# A minibinder on the strands of a YopX domain protein

The surface that this binder covers on its target, a YopX protein domain-containing protein, is built mostly from β-strands and bordered by loops. Aliphatic and aromatic side chains lie there among polar and charged ones. The starting design, a minibinder of 67 residues, meets it with its second and third helices, the loop before helix 2 and a C-terminal tail.

Target sequence: MTIQDIIGEFQIIGSNQDESDNTYKGTLSLTLDANNRIIAKWLINKSQQQLGTGFFKDNILVINFNYQGYENTIYKGVVVYRCISKDILDGFWSEELGNPLFLGDERCFRIKEKELIN

Starting binder sequence: MSEEEREDDERILREAIEALENNAAAARFVKNLVRRVKDPERLVRLMRVFFEMLEARGDEGDERGPQ

Predicted complex (target, then binder):
């Protein structure tokens, strides 16, 4: 599996880094910039945007992400996805200041970008 | 698709309906489905149906990160 295989758009569902059952859903966009760096853009709950940059090796995708939270606080973390296939990513994540005893999880399922013209 | 696979998909879709009850049920359903269904093409098909159900439910989930 190559980096080109994982580029595209995904629907996501995940759980936050805590003991609660707080879940979220949204989309993840994976693209390459001019230097072949992986650029990740999440849209969570139709409103929250998160951004990241990352790399891919041995079917593992690692992304350093950040987002602006409440009162303009910047939160940072890392997500690691195991690429089960080009269409399915299975990941876990932690924020820099999060409780290290808990990990978030997130699963991603590829969206066919042109379902009428694939 | 075999008759056994078709019957199993029907059971999974019934579980999906119950999983729409709340966000915790949805998260458990997805986790279990990924473990249960090893064929990637089949998993993607089932998950697309589930995402359509979530969209039709209309509920908003939480944000990712601290609330």

Every structure and every effect on binding described here comes from computation, not from experiment. Each candidate is made from the best design so far and compared with it.

## 1. V34A+R64M

With V34A+R64M on the binder, predicted affinity falls far below that of the starting design. Binder Val34 originally rests on target Arg107 and Phe109. In the tail, Arg64 lies against target Tyr24, Trp42, Ile44, Gln50 and Trp93 and forms a salt bridge with Glu106. The candidate has no reliably modelled placement. Lost packing and lost charge are both plausible causes, and neither replacement is kept.

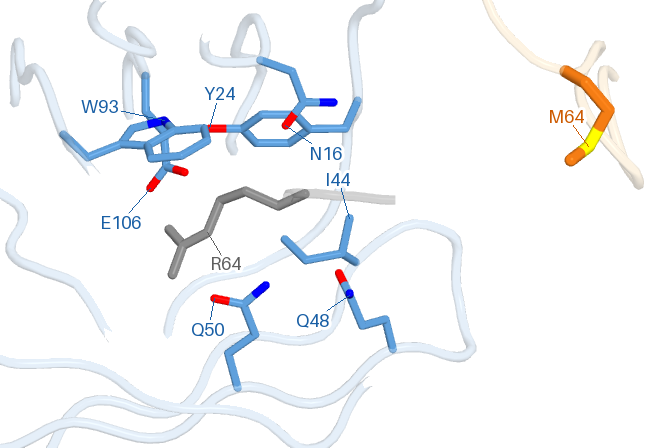
R64M laid onto the earlier pose, with the old side chain gray, the new one orange and target residues, including Tyr24, Trp93 and Glu106, blue. These views use one predicted model apiece and draw its polar contacts as dashes; only those that persist from model to model count as bonds in the text.

## 2. A24I

Computed against the starting design, A24I is strongly negative for binding. Binder Ala24, in the loop before helix 2, only grazes target Asp21, yet with isoleucine there the model finds no convincing complex. A β-branched side chain may suit this loop poorly, although the contacts do not establish that.

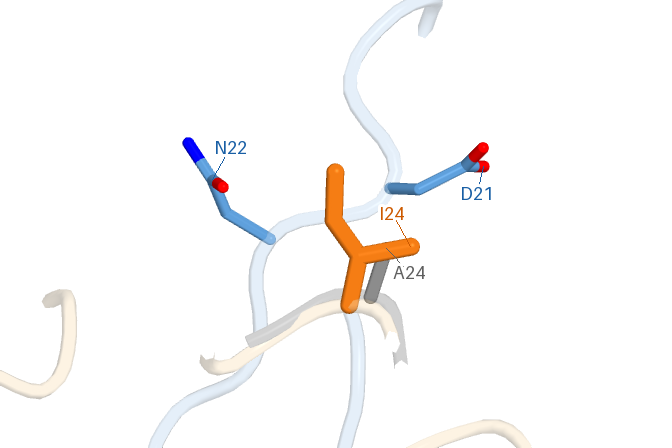
A24I beside target Asp21 and Asn22.

## 3. G61L

The G61L variant is predicted to bind the target worse. Gly61, in the binder's tail, makes a backbone hydrogen bond to target Asn45. The candidate's placement is too uncertain to show what leucine does there, and the starting design stands.

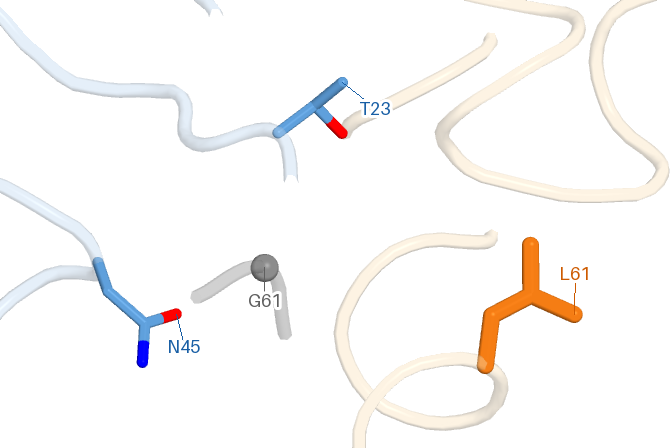
G61L laid onto the earlier pose, with target Thr23 and Asn45.

## 4. V44H

In the model, V44H makes the binder stickier toward the target. Val44, on binder helix 3, touches target Ile88; histidine instead lies against target Asp87 and Phe109 and hydrogen-bonds to Asp87. A polar ring plausibly suits this boundary between an acidic loop residue and a hydrophobic strand. Binder Met47 takes up contact with target Ile88, while binder Asn23 and Ala27 lose contacts with target Thr23. V44H is carried forward.

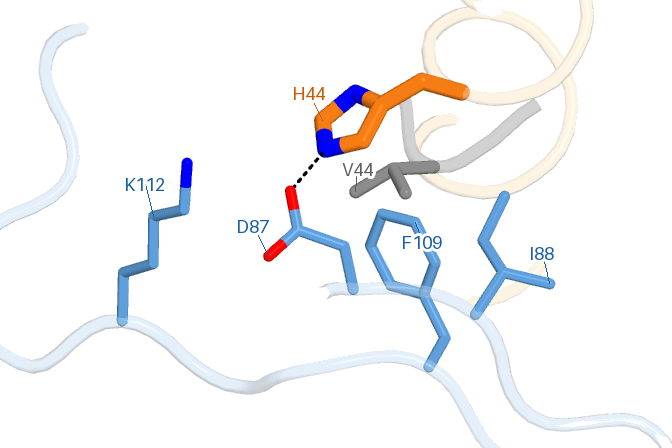
V44H among target Asp87, Ile88, Phe109 and Lys112.

## 5. D59N

With D59N, predicted affinity roughly matches that of the best design so far. Aspartate and asparagine at this tail position both hydrogen-bond to target Lys25 through the binder's backbone, which may be why removing the side-chain charge matters little. The replacement is not kept.

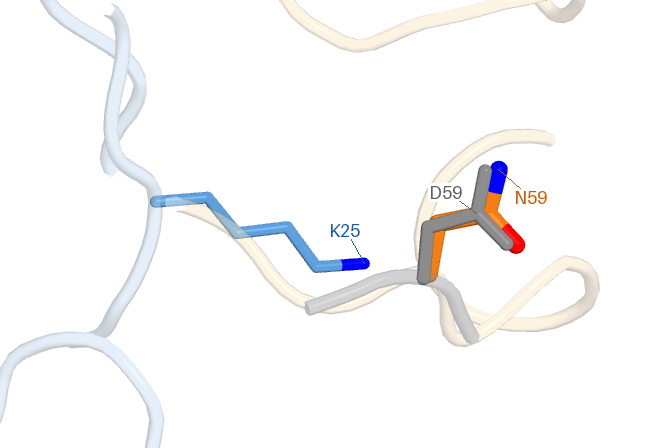
D59N beside target Lys25.

## 6. A24S+R64T

The computed effect of A24S+R64T is negative for binding. Binder residue 24 exchanges a backbone hydrogen bond to target Thr23 for contact with target Asp21. In the tail, Thr64 retains none of arginine's interactions, and the binder shifts on the surface. Threonine is probably too short to fill arginine's site, but this pair cannot separate the two effects.

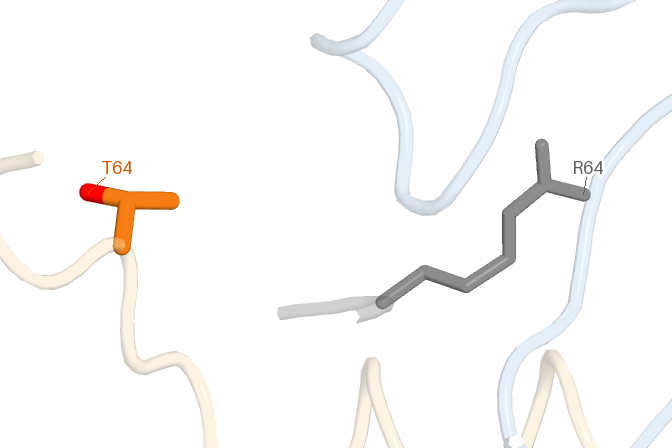
R64T with the old binder laid onto the new pose and no target residue near enough to draw.

## 7. V34F

The V34F variant is expected to bind less well. In the best design so far, Val34 on helix 2 touches target Asp90, and phenylalanine extends that contact to target Ile84, Ile88, Arg107 and Phe109. However, binder Ala24, Ala27 and Val30 each lose an interaction. The larger ring may buy local packing at the expense of how the rest of the helix sits.

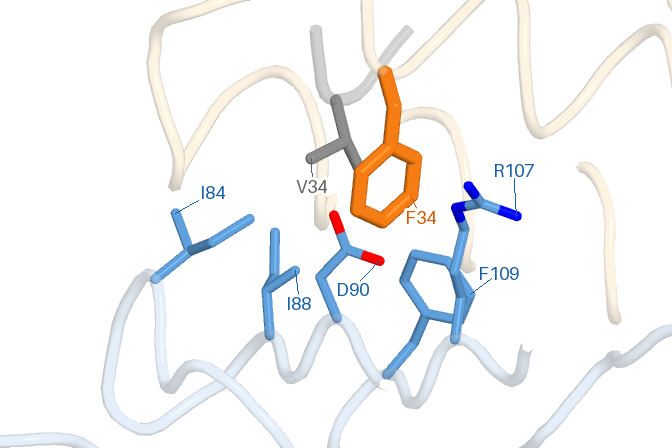
V34F with target Ile84, Ile88, Asp90, Arg107 and Phe109.

## 8. N23Y

N23Y leaves the modelled binder about as sticky as before. Asn23, in the binder's loop, already leans on target Lys25, and tyrosine adds a hydrogen bond to it. Meanwhile binder Val30 parts from target Ile13, perhaps cancelling the gain. The replacement is set aside.

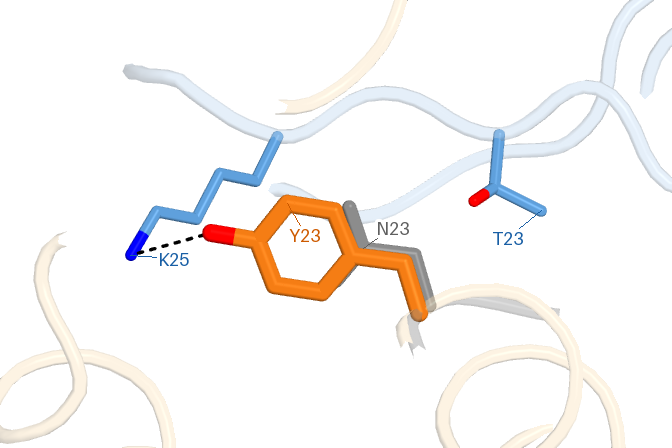
N23Y beside target Thr23 and Lys25.

## 9. N23P+G61L

With N23P+G61L, predicted affinity rises above that of the best design so far. Binder Leu61 keeps the backbone hydrogen bond to target Asn45 and adds packing against target Thr23 and Lys25. Binder Pro23 itself makes little contact, but its neighbours Ala24 and Ala26 gain backbone hydrogen bonds to target Thr23. Binder His44 loses its bond to target Asp87.

Proline may hold the loop in a shape suited to this pairing. Since G61L alone fared worse in the starting design, its effect may depend on context, and neither replacement can take sole credit. Both are carried forward with V44H.

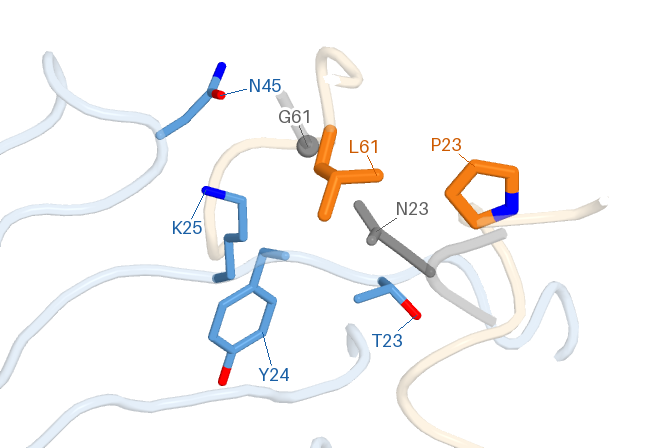
G61L and N23P with target Thr23, Tyr24, Lys25 and Asn45.

## 10. H44L+L54W

Computed against the new best design so far, H44L+L54W is unfavorable for binding. On helix 3, Leu44 still touches target Asp87 and Phe109 but lacks histidine's contacts with Ile88 and Lys112 and its hydrogen bond to the Arg110 backbone. Binder Trp54 reaches beyond target Lys25 to Ile13 and Thr23, while binder Ala24 and Ala26 lose their hydrogen bonds to that threonine. Either set of losses could outweigh the added packing.

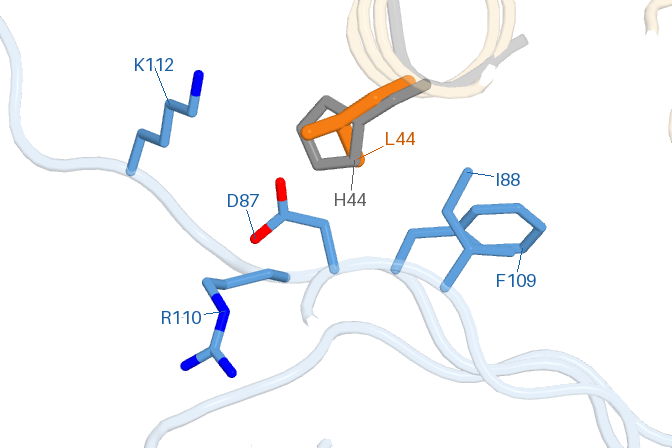
H44L among target Asp87, Ile88, Phe109, Arg110 and Lys112.

## 11. E60Y+G65N

The E60Y+G65N variant is predicted to bind more weakly. Both tail positions gain contacts: Tyr60 lies on target Thr23, Tyr24 and Lys25, where glutamate only brushed Asn45, and binder Asn65 meets target Trp93 and hydrogen-bonds to Glu95. Yet binder Ala24 and Ala26 again lose their bonds to target Thr23, suggesting that the gains do not repay a disturbed loop.

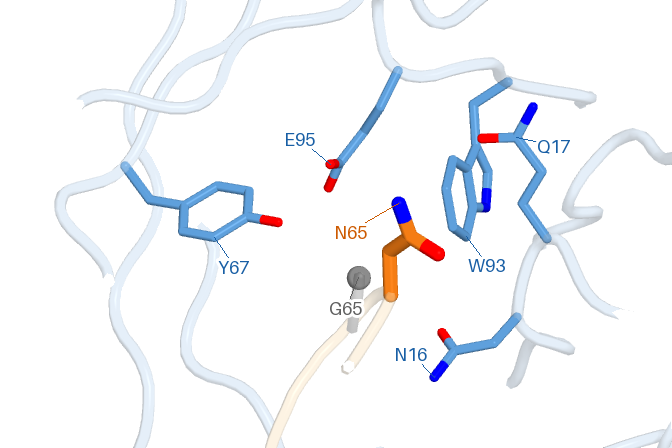
G65N with target Asn16, Gln17, Tyr67, Trp93 and Glu95.

## 12. A27Y+R48S

A27Y+R48S renders the binder much less sticky in the model. Ala27, on helix 2, sits close against target Gly14 and Thr23. Tyrosine spreads onto target Ile13, Ser15 and Asp105 and hydrogen-bonds to Arg107, but backbone bonds from binder residues 24, 26 and 27 to target Thr23 disappear. On helix 3, Ser48 gives up only a marginal contact with target Lys112. Crowding by tyrosine is thus the likelier cause, though it is not tested alone.

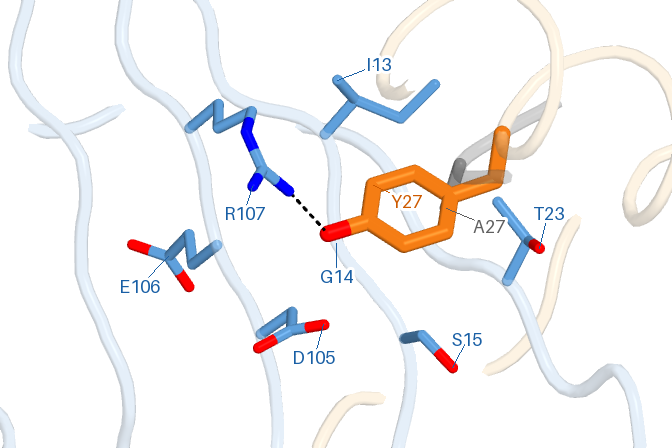
A27Y with target residues including Ile13, Gly14, Thr23 and Arg107.

## 13. R64L

With R64L alone, predicted affinity drops sharply. The binder's arginine offers a long, flat-ended side chain to the target's aromatic residues, a positive charge to target Glu106, and hydrogen bonds to target Gln48 and Gln50, partly through its backbone. Leucine merely skims target Asn22 and Thr23, and the binder moves. Hydrophobic character by itself appears insufficient for this site.

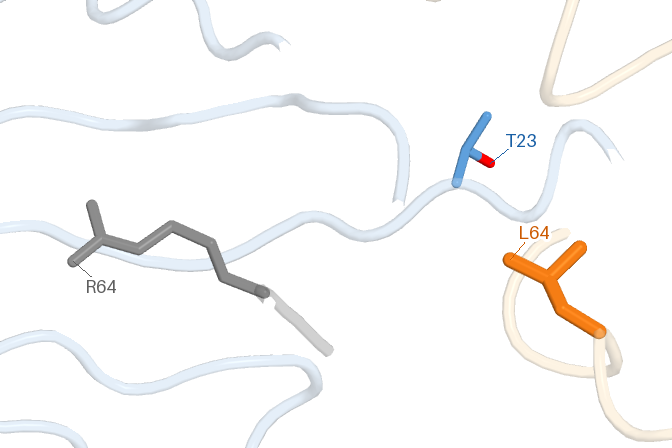
R64L with target Thr23, the old binder laid onto the new pose.

## 14. A25Y

The computed outcome of A25Y is positive for binding. Ala25, in the binder's loop, makes only glancing contact with target Asp21 and Thr23, and tyrosine adds an equally faint approach to target Asn22. These contacts do not explain the improvement. A25Y joins the replacements carried forward.

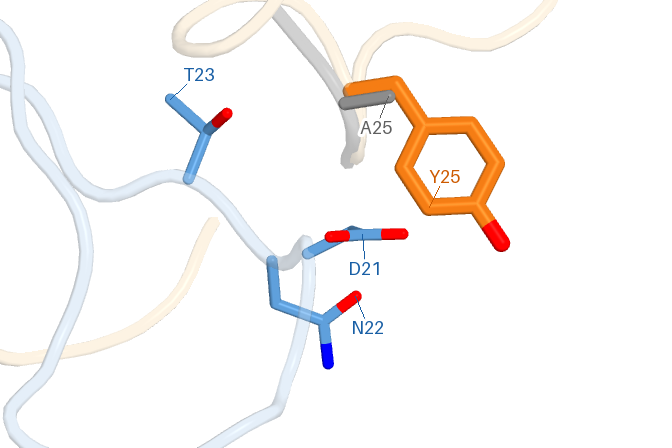
A25Y near target Asp21, Asn22 and Thr23.

## 15. D62L

The D62L variant is predicted to bind far worse. In the tail, leucine preserves aspartate's backbone pairing with target Thr23 and adds contacts with target Asn22 and Asn45. Binder Ala24 and Ala26, however, lose their hydrogen bonds to the same threonine. Because tail and loop share this partner, a change in one may unsettle the other.

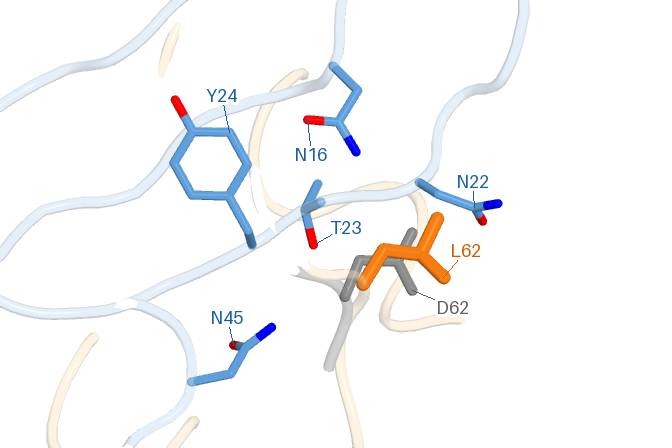
D62L with target Asn16, Asn22, Thr23, Tyr24 and Asn45.

## 16. P23L+L54K

P23L+L54K makes the modelled binder far less sticky, with no dependable placement on the target. The binder's loop loses the restraint of Pro23, which scarcely touches the target, and helix 3 gains a positive charge where Leu54 lay against target Lys25. A looser loop and charge repulsion are both possible explanations.

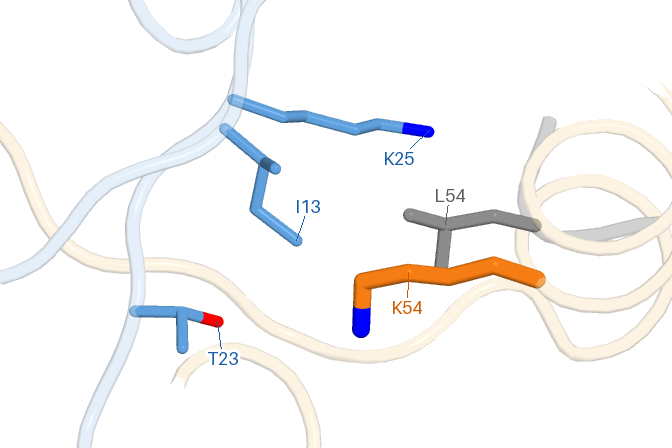
L54K with target Ile13, Thr23 and Lys25.

## 17. V30Y+E55Q

With V30Y+E55Q, expected affinity is much lower than in the best design so far. Val30, on helix 2, fits against target Ile13, Arg107 and Phe109; tyrosine loses the Arg107 contact. On helix 3, neutral Gln55 cannot maintain glutamate's salt bridges to target Lys25 and Lys46. Binder Phe51 also leaves target Ile12. Poorer fit and lost charge pairing may both contribute.

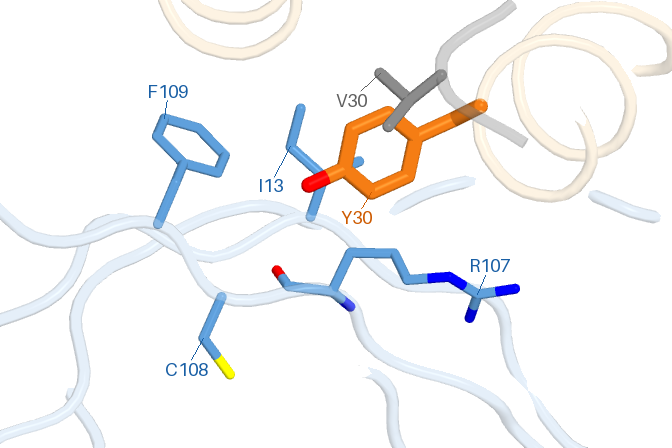
V30Y with target Ile13, Arg107, Cys108 and Phe109.

## 18. L61S+P66V

The computed result for L61S+P66V is essentially flat for binding. In the tail, Ser61 keeps the backbone bond to target Asn45 and adds a hydrogen bond to the backbone of target Lys25. Binder Val66 trades proline's packing on target Tyr75 for backbone bonds to Tyr67 and Glu95. Binder Leu54 and Glu55 lose their hold on target Lys25, so gains and losses may balance. Neither replacement is kept.

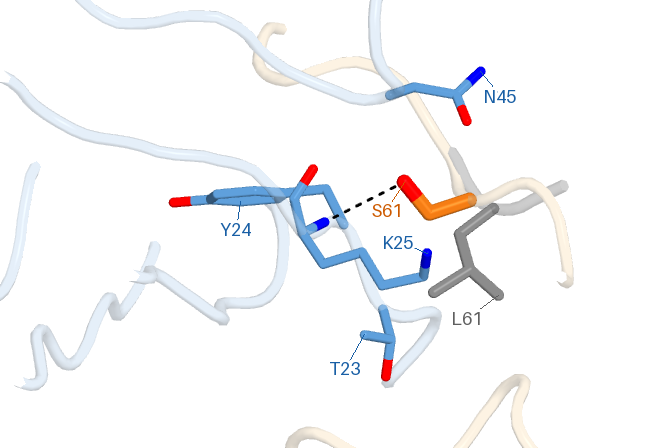
L61S with target Thr23, Tyr24, Lys25 and Asn45.

## 19. R64Y

The R64Y variant is predicted to bind the target much worse. Although arginine's site is rich in aromatic residues, tyrosine finds no lasting contact there. Nearby in the tail, Glu63 and Pro66 lose their packing on target Gln48 and Tyr75, respectively. A neutral ring apparently cannot stand in for arginine's combination of reach, charge and hydrogen bonding.

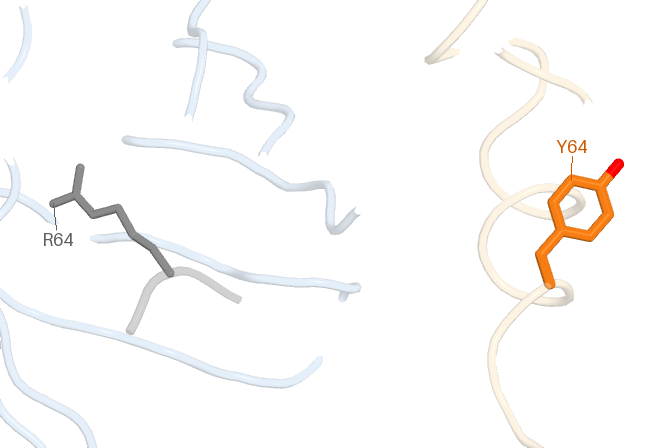
R64Y with the old binder laid onto the new pose and no target residue within drawing range.

## The resulting design

The best design overall is candidate 14, which carries N23P+A25Y+V44H+G61L. It is predicted to bind far better than the starting design, and its interface is modelled with confidence.

Final binder sequence: MSEEEREDDERILREAIEALENPAYAARFVKNLVRRVKDPERLHRLMRVFFEMLEARGDELDERGPQ

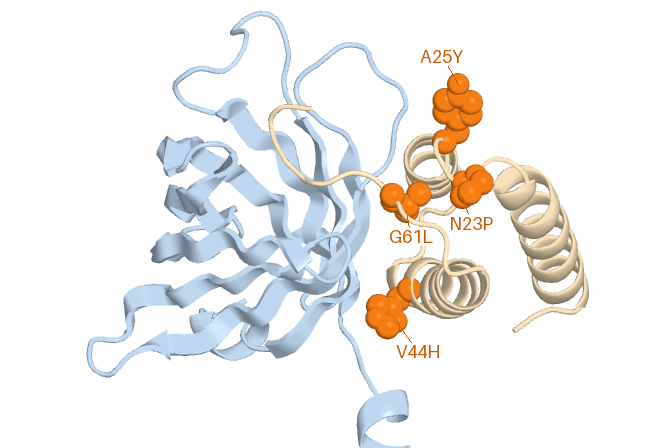
The whole final complex, with the target pale blue, the binder pale orange and the side chains that differ from the start as orange spheres.

## What this target wants from a binder

The predictions favor arginine at binder position 64, lying among target Tyr24, Trp42, Ile44 and Trp93 and paired with Glu106. Every candidate that replaces it fares worse, and leucine and tyrosine each cause a large loss on their own.

They also favor backbone hydrogen bonds to target Thr23 from binder Ala24, Ala26, Ala27 and Asp62. The best arrangement has small side chains at 24 and 27, proline at 23 together with leucine at 61, and tyrosine at 25 for reasons the contacts leave open. Serine at 61 does about as well when accompanied by valine at 66.

On the helices, the favored design sets hydrophobic Val30, Leu43, Met47 and Phe51 against the patch formed by target Ile13, Ile88 and Phe109. Polar residues serve its edges, with binder His44 beside target Asp87 and the Arg110 backbone, and binder Glu55 paired with target Lys25 and Lys46.

The predictions argue against isoleucine at binder position 24, phenylalanine at 34 and leucine at 62. Large aromatic residues at 27, 30, 54 and 60 are also suspect, though each is tested only in a pair. Above all, they disfavor extra side-chain contact that comes at the cost of the backbone bonds around target Thr23.